# Swaps in a two-helix minibinder against CaiE

## The target and its site

The target was the carnitine operon protein CaiE from *Sedimentisphaera*, a bacterial protein named for the operon in which it is encoded; the chain used here may be a single domain of it.

Target sequence: MIHKGPYGREPEIAQSAFVHPSAVIIGNVKIGENVFVGPNASLRADESQSTITVGNNSNIQDNVVMHCLENSSVDVGENCTLGHNVILHAPCKTGTHCSIGFGSILFNCTVGSKVVIKHNCSIDNIEIGSNNLVDSGMIIGGEKDIYKIRELDVKNREFAEDVLKCCLDLAKRYKKIEAEIQSKYQ

The site combines a helical stretch (E143, K144, I146, Y147, K148) with neighboring strand residues (T110, I126, E127, I128, N132) and loop residues (N125, G129, S130, N131, I149, R150, E151). It therefore offers acidic side chains at E127, E143 and E151, basic ones at K144, K148 and R150, and an aromatic ring at Y147.

The binder was a 67-residue minibinder whose contacts came mainly from two helices.

Starting sequence: SSEEIREVRREIEDLEREIRRMAKALREMAQEGKEDSEEFKQLRENVIQKLKRLREAKRKLRELEAQ

Structure prediction before any mutation:
């Protein structure tokens, strides 16, 4: 379900993007080209001066939640993968080619490009530079936890890029049957 | 100036390299169960101070590039 928020802002969704009909997109949300928004995702920029932006070729998997505070934004760069059950809450920004694993939560943080955050991480109150990795299960609550972030290795970088490629192909396949899918949600 | 921007970028690169090296040392100490040691705590505080310097350098770079 795609509709404007209570402050009159409407989502802007690129024609080539696929949004599953069970997903909810409300308010000042900008979805780029070739983006996939999976089942039951909730992208809600419905507060005053709030914004969500999803860059081209990114994929937003099942049950992802994005929400903004007043005067804040969630900005997802191009070519990013947000795995199932990821939560991004403003203020939150990623660069390009990031991979965020299942169930991870990002809040009050800035993430560079080519960052891999694995599963079930809690990322709060920190800036993570480009080309870094956070292993599964890490709790990062500020600069005191910076030592828990390590350099992105080739194996994890290549895996993230392979997943991105597969998700882009799958998004295009969903786009081809979009009309049939939409008709079943009447 | 161009020269000033290059110098600040070099400072940022040096700080990032130092922080990465120190963070690796902290990770190794944590794997050895030393997170409560005074050595770990002091090294972590040193990293936090370098992170403050890094933020200041990045802010200065943004100001210089905006001119």
């Amino acid at each position: 379900m795609i509709h404007k928020g209570p402050y009159g802002r409407e989502p802007e969704i690129a024609q080539s993007a696929f949004v599953h009909p069970s997903a909810v997109i409300i308010g000042n949300v900008k979805i780029g080209e070739n983006v996939f928004v999976g089942p039951n995702a909730s992208l809600r920029a419905d507060e005053s001066q709030s914004t969500i932006t999803v860059g081209n070729n990114s994929n937003i998997q099942d049950n992802v939640v994005m929400h903004c505070l007043e005067n804040s934004s969630v900005d997802v760069g191009e070519n990013c993968t947000l795995g199932h059950n990821v939560i991004l809450h403003a203020p939150c920004k990623t660069g390009t080619h990031c991979s965020i694993g299942f169930g991870s939560i990002l809040f009050n943080c800035t993430v560079g490009s080519k960052v891999v955050i694995k599963h079930n991480c809690s990322i709060d109150n920190i800036e993570i530079g480009s080309n870094n990795l956070v292993d599964s299960g890490m709790i990062i609550g500020g600069e005191k936890d910076i030592y828990k972030i390590r350099e992105l290795d080739v194996k994890n970088r290549e895996f993230a890029e392979d997943v991105l490629k597969c998700c882009l192909d799958l998004a295009k396949r969903y786009k081809k049957i979009e009309a049939e899918i939409q008709s079943k949600y009447q | 100036s161009s020269e000033e921007i290059r110098e600040v970028r070099r400072e940022i690169e040096d700080l990032e390299r130092e922080i990465r090296r120190m963070a690796k040392a902290l990770r190794e100490m944590a794997q050895e169960g030393k997170e409560d040691s005074e050595e770990f705590k002091q090294l972590r505080e040193n990293v936090i101070q370098k992170l403050k310097r890094l933020r200041e350098a990045k802010r200065k770079l943004r100001e210089l590039e905006a001119q």

In the starting model, binder helix 1 placed R20 in a salt bridge with target E151, set A23 and L26 against Y147, and hydrogen-bonded R27 to the backbone of Y147 and I149. On helix 2, F40 met Y147, L51 lay against E143 and I146, and R55 and K58 formed salt bridges with E143 and E127. All structures and outcomes here are computed; no binding was measured. Each trial was compared with the running best, which changed only when a variant surpassed it.

## Trial 1: L51S+K58A

Both swaps were on binder helix 2, and the variant was level with the starting design by the score, so the start remained the running best. S51 still touched target E143 and I146, as L51 had. A58 was left with only a marginal contact to E127, because alanine has no charge with which to keep lysine's salt bridge. New contacts from R20, R27 and R44 may have offset that loss.

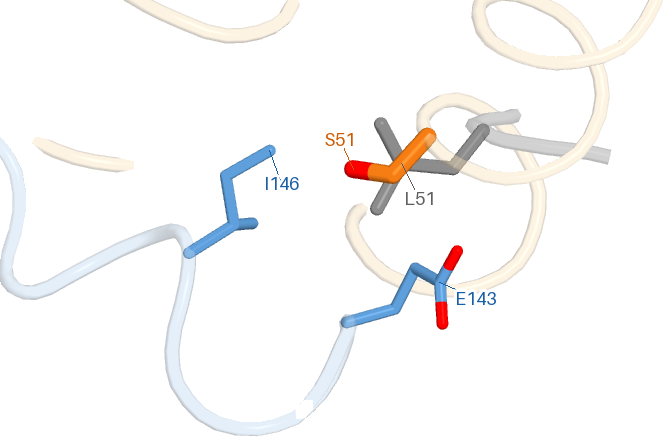
Close-up of L51S, with the old side chain in gray, the new one in orange and target residues E143 and I146 in blue. In every panel, a dashed line is a polar contact in that particular model; the text follows the consensus of the predictions, so the two can differ.

## Trial 2: A23G+L51A

This pair, one swap on each helix, was superior by the score and became the running best. G23 had little left to offer Y147, where A23 had made contact, while A51 stayed against E143 and I146 despite its smaller size. K58 lost its salt bridge with E127, yet the predicted result still improved. The contacts do not show which swap helped; one possibility is that a smaller residue at 51 let the helix sit more comfortably.

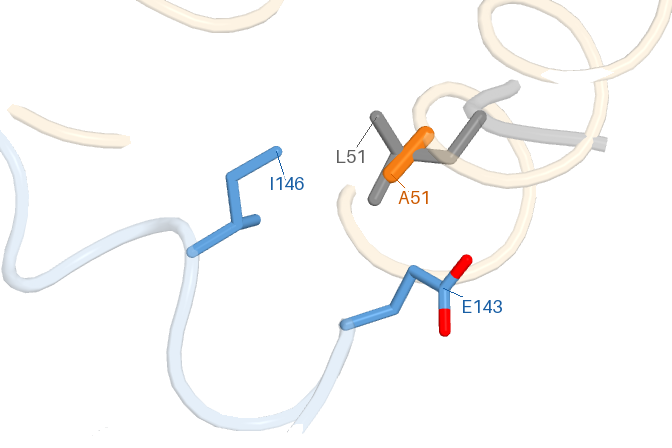
Close-up of L51A beside target residues E143 and I146.

## Trial 3: F40V+A51K

Made on helix 2, these swaps left the design far inferior by the score, and they were dropped. F40 had rested on Y147, but V40 had no lasting contact with the target. K51 hydrogen-bonded to the backbone of I146 and I149, but the binder shifted, R27 lost its hold on Y147, and it came near the like-charged R150. Losing an aromatic ring opposite Y147 probably contributed, though the pair cannot be separated.

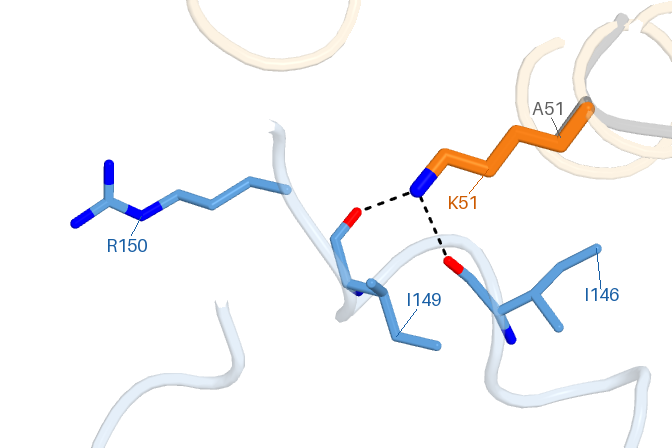
Close-up of A51K, with the old binder laid onto the new pose, near target residues I146, I149 and R150.

## Trial 4: I19R+R55K

With I19R on helix 1 and R55K on helix 2, the variant was inferior by the score, and the running best stood. I19 had touched I146; R19 kept that contact and added a salt bridge with E143 and a hydrogen bond to the backbone of E127. K55, however, lost the salt bridge R55 had made with E143. The pose moved, and R27 gave up its hydrogen bond to the backbone of Y147. The new polar contacts evidently did not make up for these losses in the prediction.

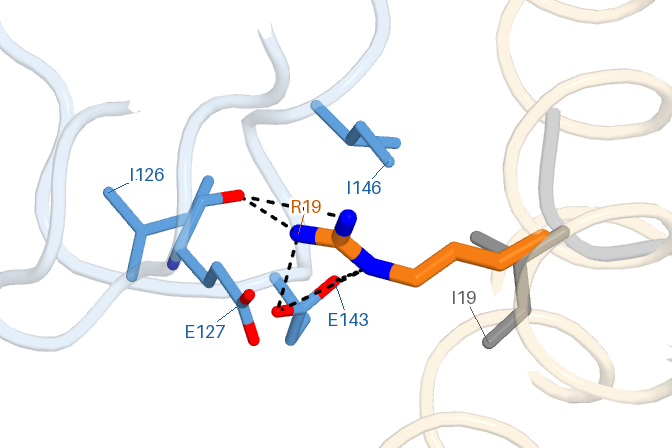
Close-up of I19R, with the old binder laid onto the new pose, near target residues I126, E127, E143 and I146.

## Trial 5: E35R+K52Y+R55K

These three swaps, the first in the loop between the helices and the others on helix 2, gave a design inferior by the score, which was not kept. E35 had made only slight contact with Y147, K52 had lain against E143, and R55 had bridged E143. None of the three replacements held a lasting target contact, and the binder was modelled in a different pose. That wholesale change prevents blame from being assigned to any one swap.

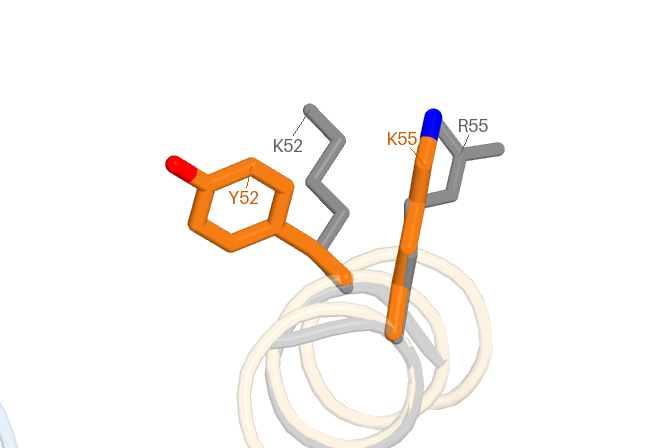
Close-up of R55K and K52Y, with the old binder laid onto the new pose and no target residue close enough to be drawn.

## Trial 6: R20K+R62L

R20K on helix 1 and R62L on helix 2 together proved inferior by the score, leaving the running best in place. K20 formed a salt bridge with E151, where R20 had only been in contact. L62 lost the salt bridge R62 had made with E127, as an uncharged side chain must. K58 picked up a bridge to E127, but R27 lost contact with K148 and A51 with I146. The lost charge at 62 is a plausible cause, not an isolated one.

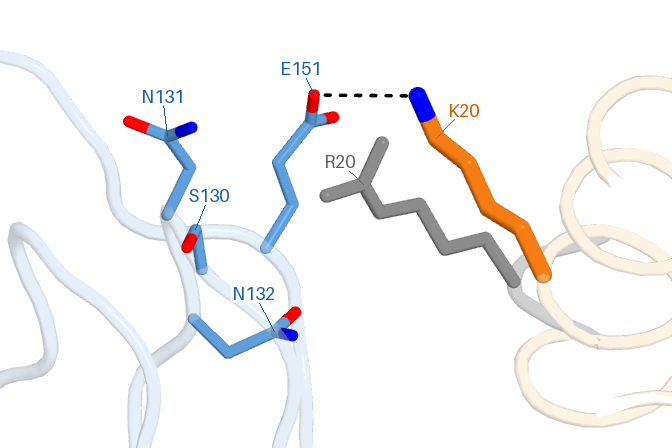
Close-up of R20K near target residues S130, N131, N132 and E151.

## Trial 7: R20S+F40Y

This combination was far inferior by the score and was set aside. In the running best, R20 on helix 1 lay against E151 and F40 on helix 2 against Y147. The variant's placement could not be modelled reliably, so its contacts cannot be read. Serine lacks arginine's positive charge, and tyrosine adds a polar hydroxyl to the ring; either change could have mattered.

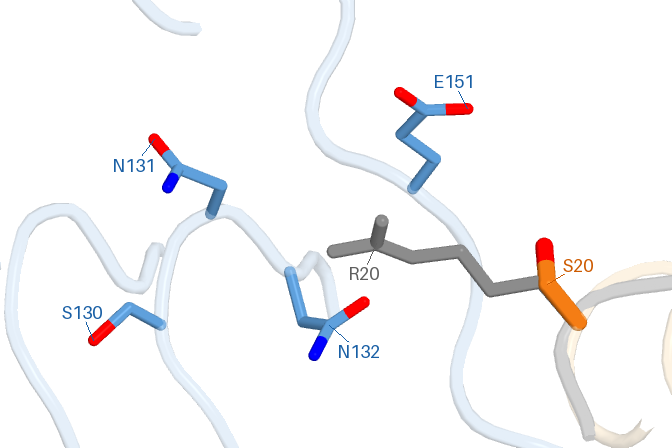
Close-up of R20S near target residues S130, N131, N132 and E151.

## Trial 8: R27M

Tried alone on helix 1, this swap was far inferior by the score, and R27 was retained. R27 had hydrogen-bonded to the backbone of Y147 and I149 while touching Y147, K148 and R150. No dependable pose emerged for M27. Methionine is long enough to fill space but cannot supply arginine's hydrogen bonds, which likely explains the predicted loss.

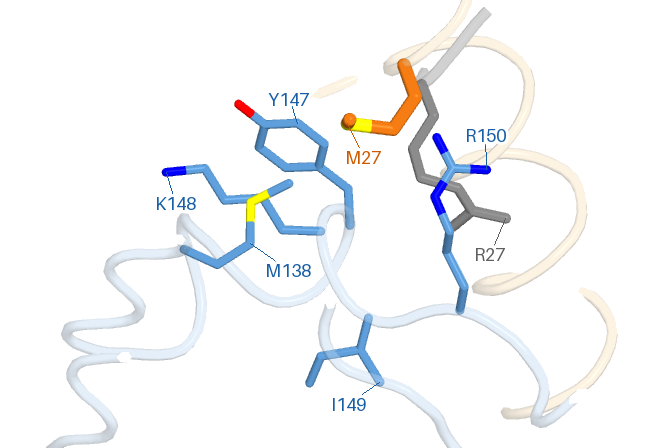
Close-up of R27M near target residues M138, Y147, K148, I149 and R150.

## Trial 9: K58P

Also a single swap, this one on helix 2 was inferior by the score and was not carried forward. K58 had made only faint contact with E127 and G129, and P58 made none that lasted. Elsewhere, V47 gained I146 while A51 lost E143. So little contact was at stake at 58 itself that the likelier cause is proline's tendency to disrupt a helix.

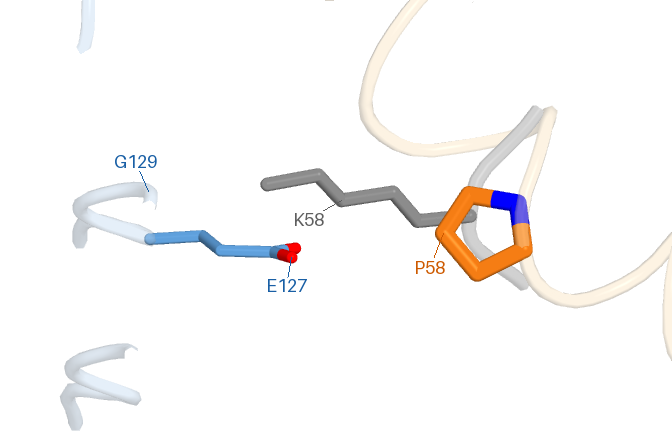
Close-up of K58P near target residues E127 and G129.

## Trial 10: R20E+A30E+K52I

Two swaps on helix 1 and one on helix 2 gave a variant superior by the score, and it became the running best. E20 still touched E151, but now as a like charge. E30 gained a hydrogen bond to Y147, where A30 had made no steady contact, and I52 kept K52's contact with E143. The new hydrogen bond may have outweighed the unfavorable charge at 20, although the three effects were not separated.

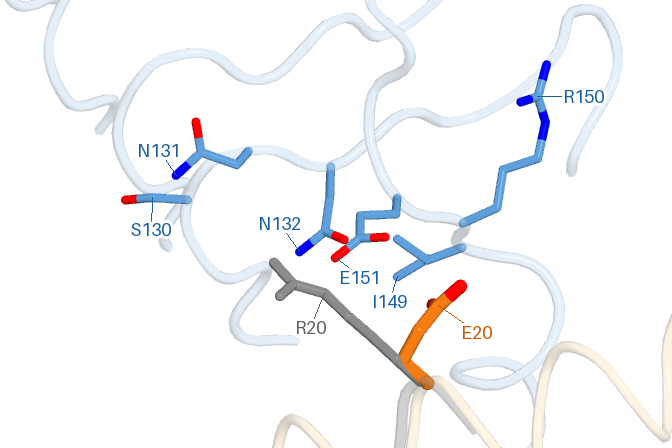
Close-up of R20E near target residues S130, N131, N132, I149, R150 and E151.

## Trial 11: R44H

This lone helix 2 swap was superior by the score and was carried forward. H44 kept both of R44's listed interactions: the hydrogen bond to the backbone of K144 and the contact with Y147. The contacts therefore do not explain the gain. Histidine usually carries less positive charge than arginine, which may suit a position beside K144.

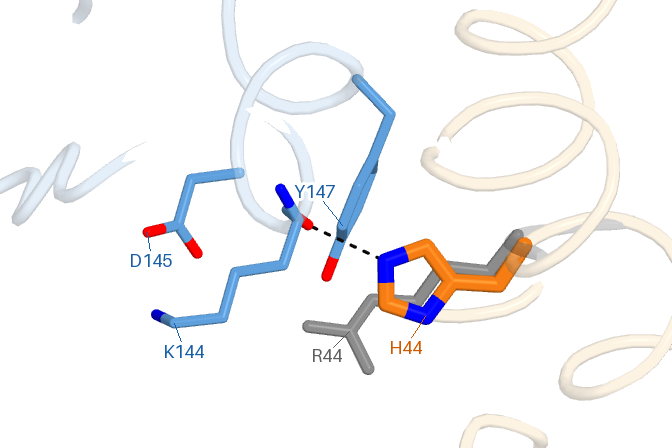
Close-up of R44H near target residues K144, D145 and Y147.

## Trial 12: E20K+R27N

Both on helix 1, these swaps were far inferior by the score, so the running best was unchanged. K20 replaced E20's like-charge contact with a salt bridge to E151. N27 kept a hydrogen bond to the backbone of Y147 but lost the one to I149, along with R27's contacts with Y147 and R150. F40 also came away from Y147. The shorter, uncharged asparagine is the likelier source of the loss, since the charge at 20 had become favorable.

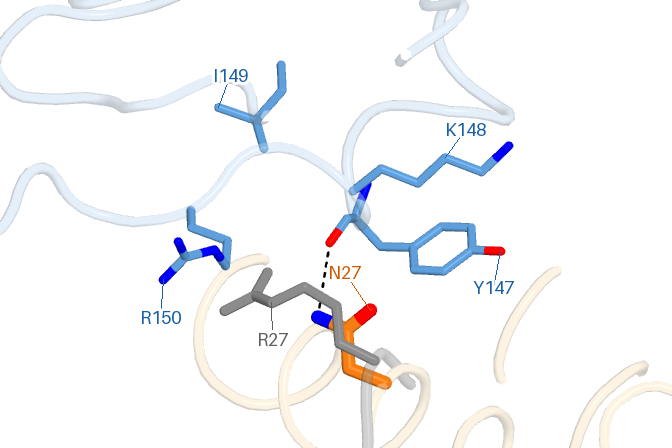
Close-up of R27N near target residues Y147, K148, I149 and R150.

## Trial 13: L26F+F40G+R55H

One swap on helix 1 and two on helix 2 made this variant far inferior by the score, and it was discarded. L26 and F40 had both rested on Y147, and R55 had bridged E143. The model gave no trustworthy placement for the replacements. Glycine removes the whole side chain at 40, a probable contributor, but the other two swaps may share the blame.

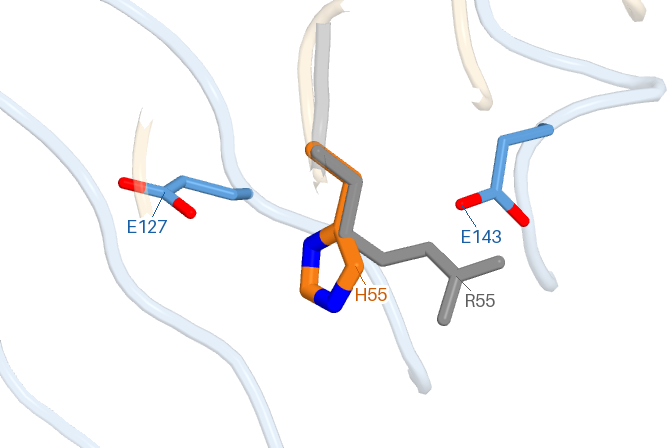
Close-up of R55H, with the variant laid onto the earlier design's pose, near target residues E127 and E143.

## Trial 14: I48R+I52F

These neighboring helix 2 swaps were far inferior by the score and were not adopted. R48 still touched E143 and K144, as I48 had, while F52 nearly lost I52's contact with E143. Such small differences do not account for so large a predicted drop. Placing arginine's positive charge beside K144 may have contributed.

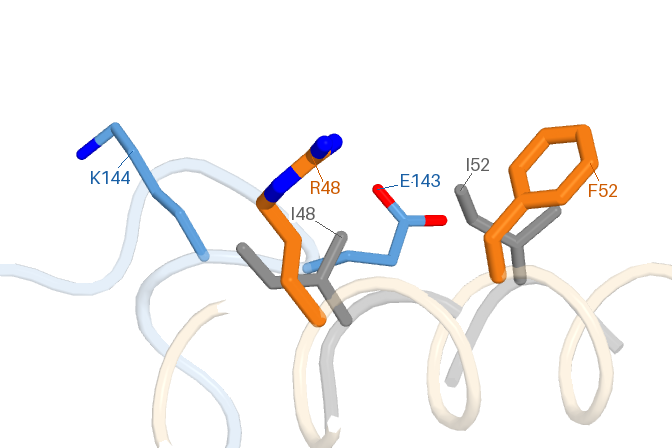
Close-up of I48R and I52F near target residues E143 and K144.

## Trial 15: E20R+L54F

With E20R on helix 1 and L54F on helix 2, the variant was superior by the score and replaced the running best. R20 exchanged E20's like-charge contact for a salt bridge with E151 and hydrogen bonds to the backbone of S130 and N131. F54 reached E127 and G129, where L54 had made no steady contact, and R55 gained hydrogen bonds to N125. Opposite charge at 20 and a larger side chain at 54 both offer plausible reasons, but their shares are unknown.

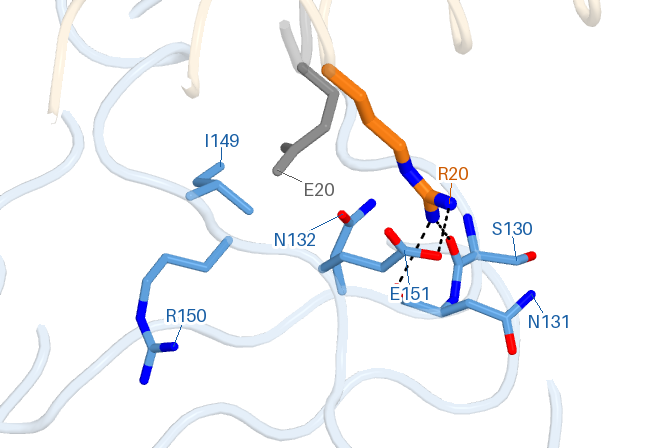
Close-up of E20R near target residues S130, N131, N132, I149, R150 and E151.

## The overall best design

The variant from trial 15 was the overall best, far superior to the starting design by the score. It differed from the start by A23G+A30E+R44H+L51A+K52I+L54F, with arginine restored at 20.

Final sequence: SSEEIREVRREIEDLEREIRRMGKALREMEQEGKEDSEEFKQLHENVIQKAIRFREAKRKLRELEAQ

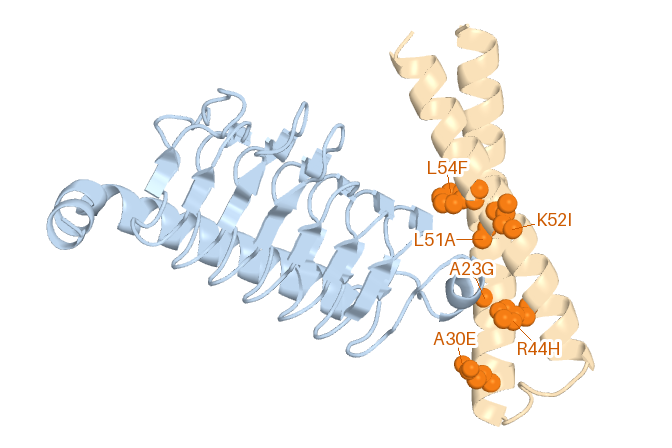
The whole final complex, with the target in pale blue, the binder in pale orange and the side chains that differ from the start as orange spheres.

## What this target wants from a binder

The predictions most clearly favor arginine at binder position 27, where it reaches the backbone of Y147 and I149: methionine failed there alone, and asparagine failed alongside E20K. They also favor phenylalanine at 40 against Y147, since valine, tyrosine and glycine all appeared in far inferior variants, though never alone.

Facing the target's acidic residues, arginine is favored at 55 near E143, at 62 near E127 and, more tentatively, at 20 near E151. Lysine and histidine at 55 appeared only in losing combinations. Position 20 is less strict, because glutamate was part of one superior variant and lysine's salt bridge did not rescue two inferior ones.

Near E143 and I146, a small alanine at 51 and isoleucine at 48 and 52 are the favored choices, with their separate effects unresolved. Histidine at 44 has firmer support, having been tested alone. Glutamate at 30 and phenylalanine at 54 are promising, but each arrived with other swaps. The predictions advise against proline at 58, and they give reason for caution about adding positive charge beside K144 or giving up the contacts with Y147.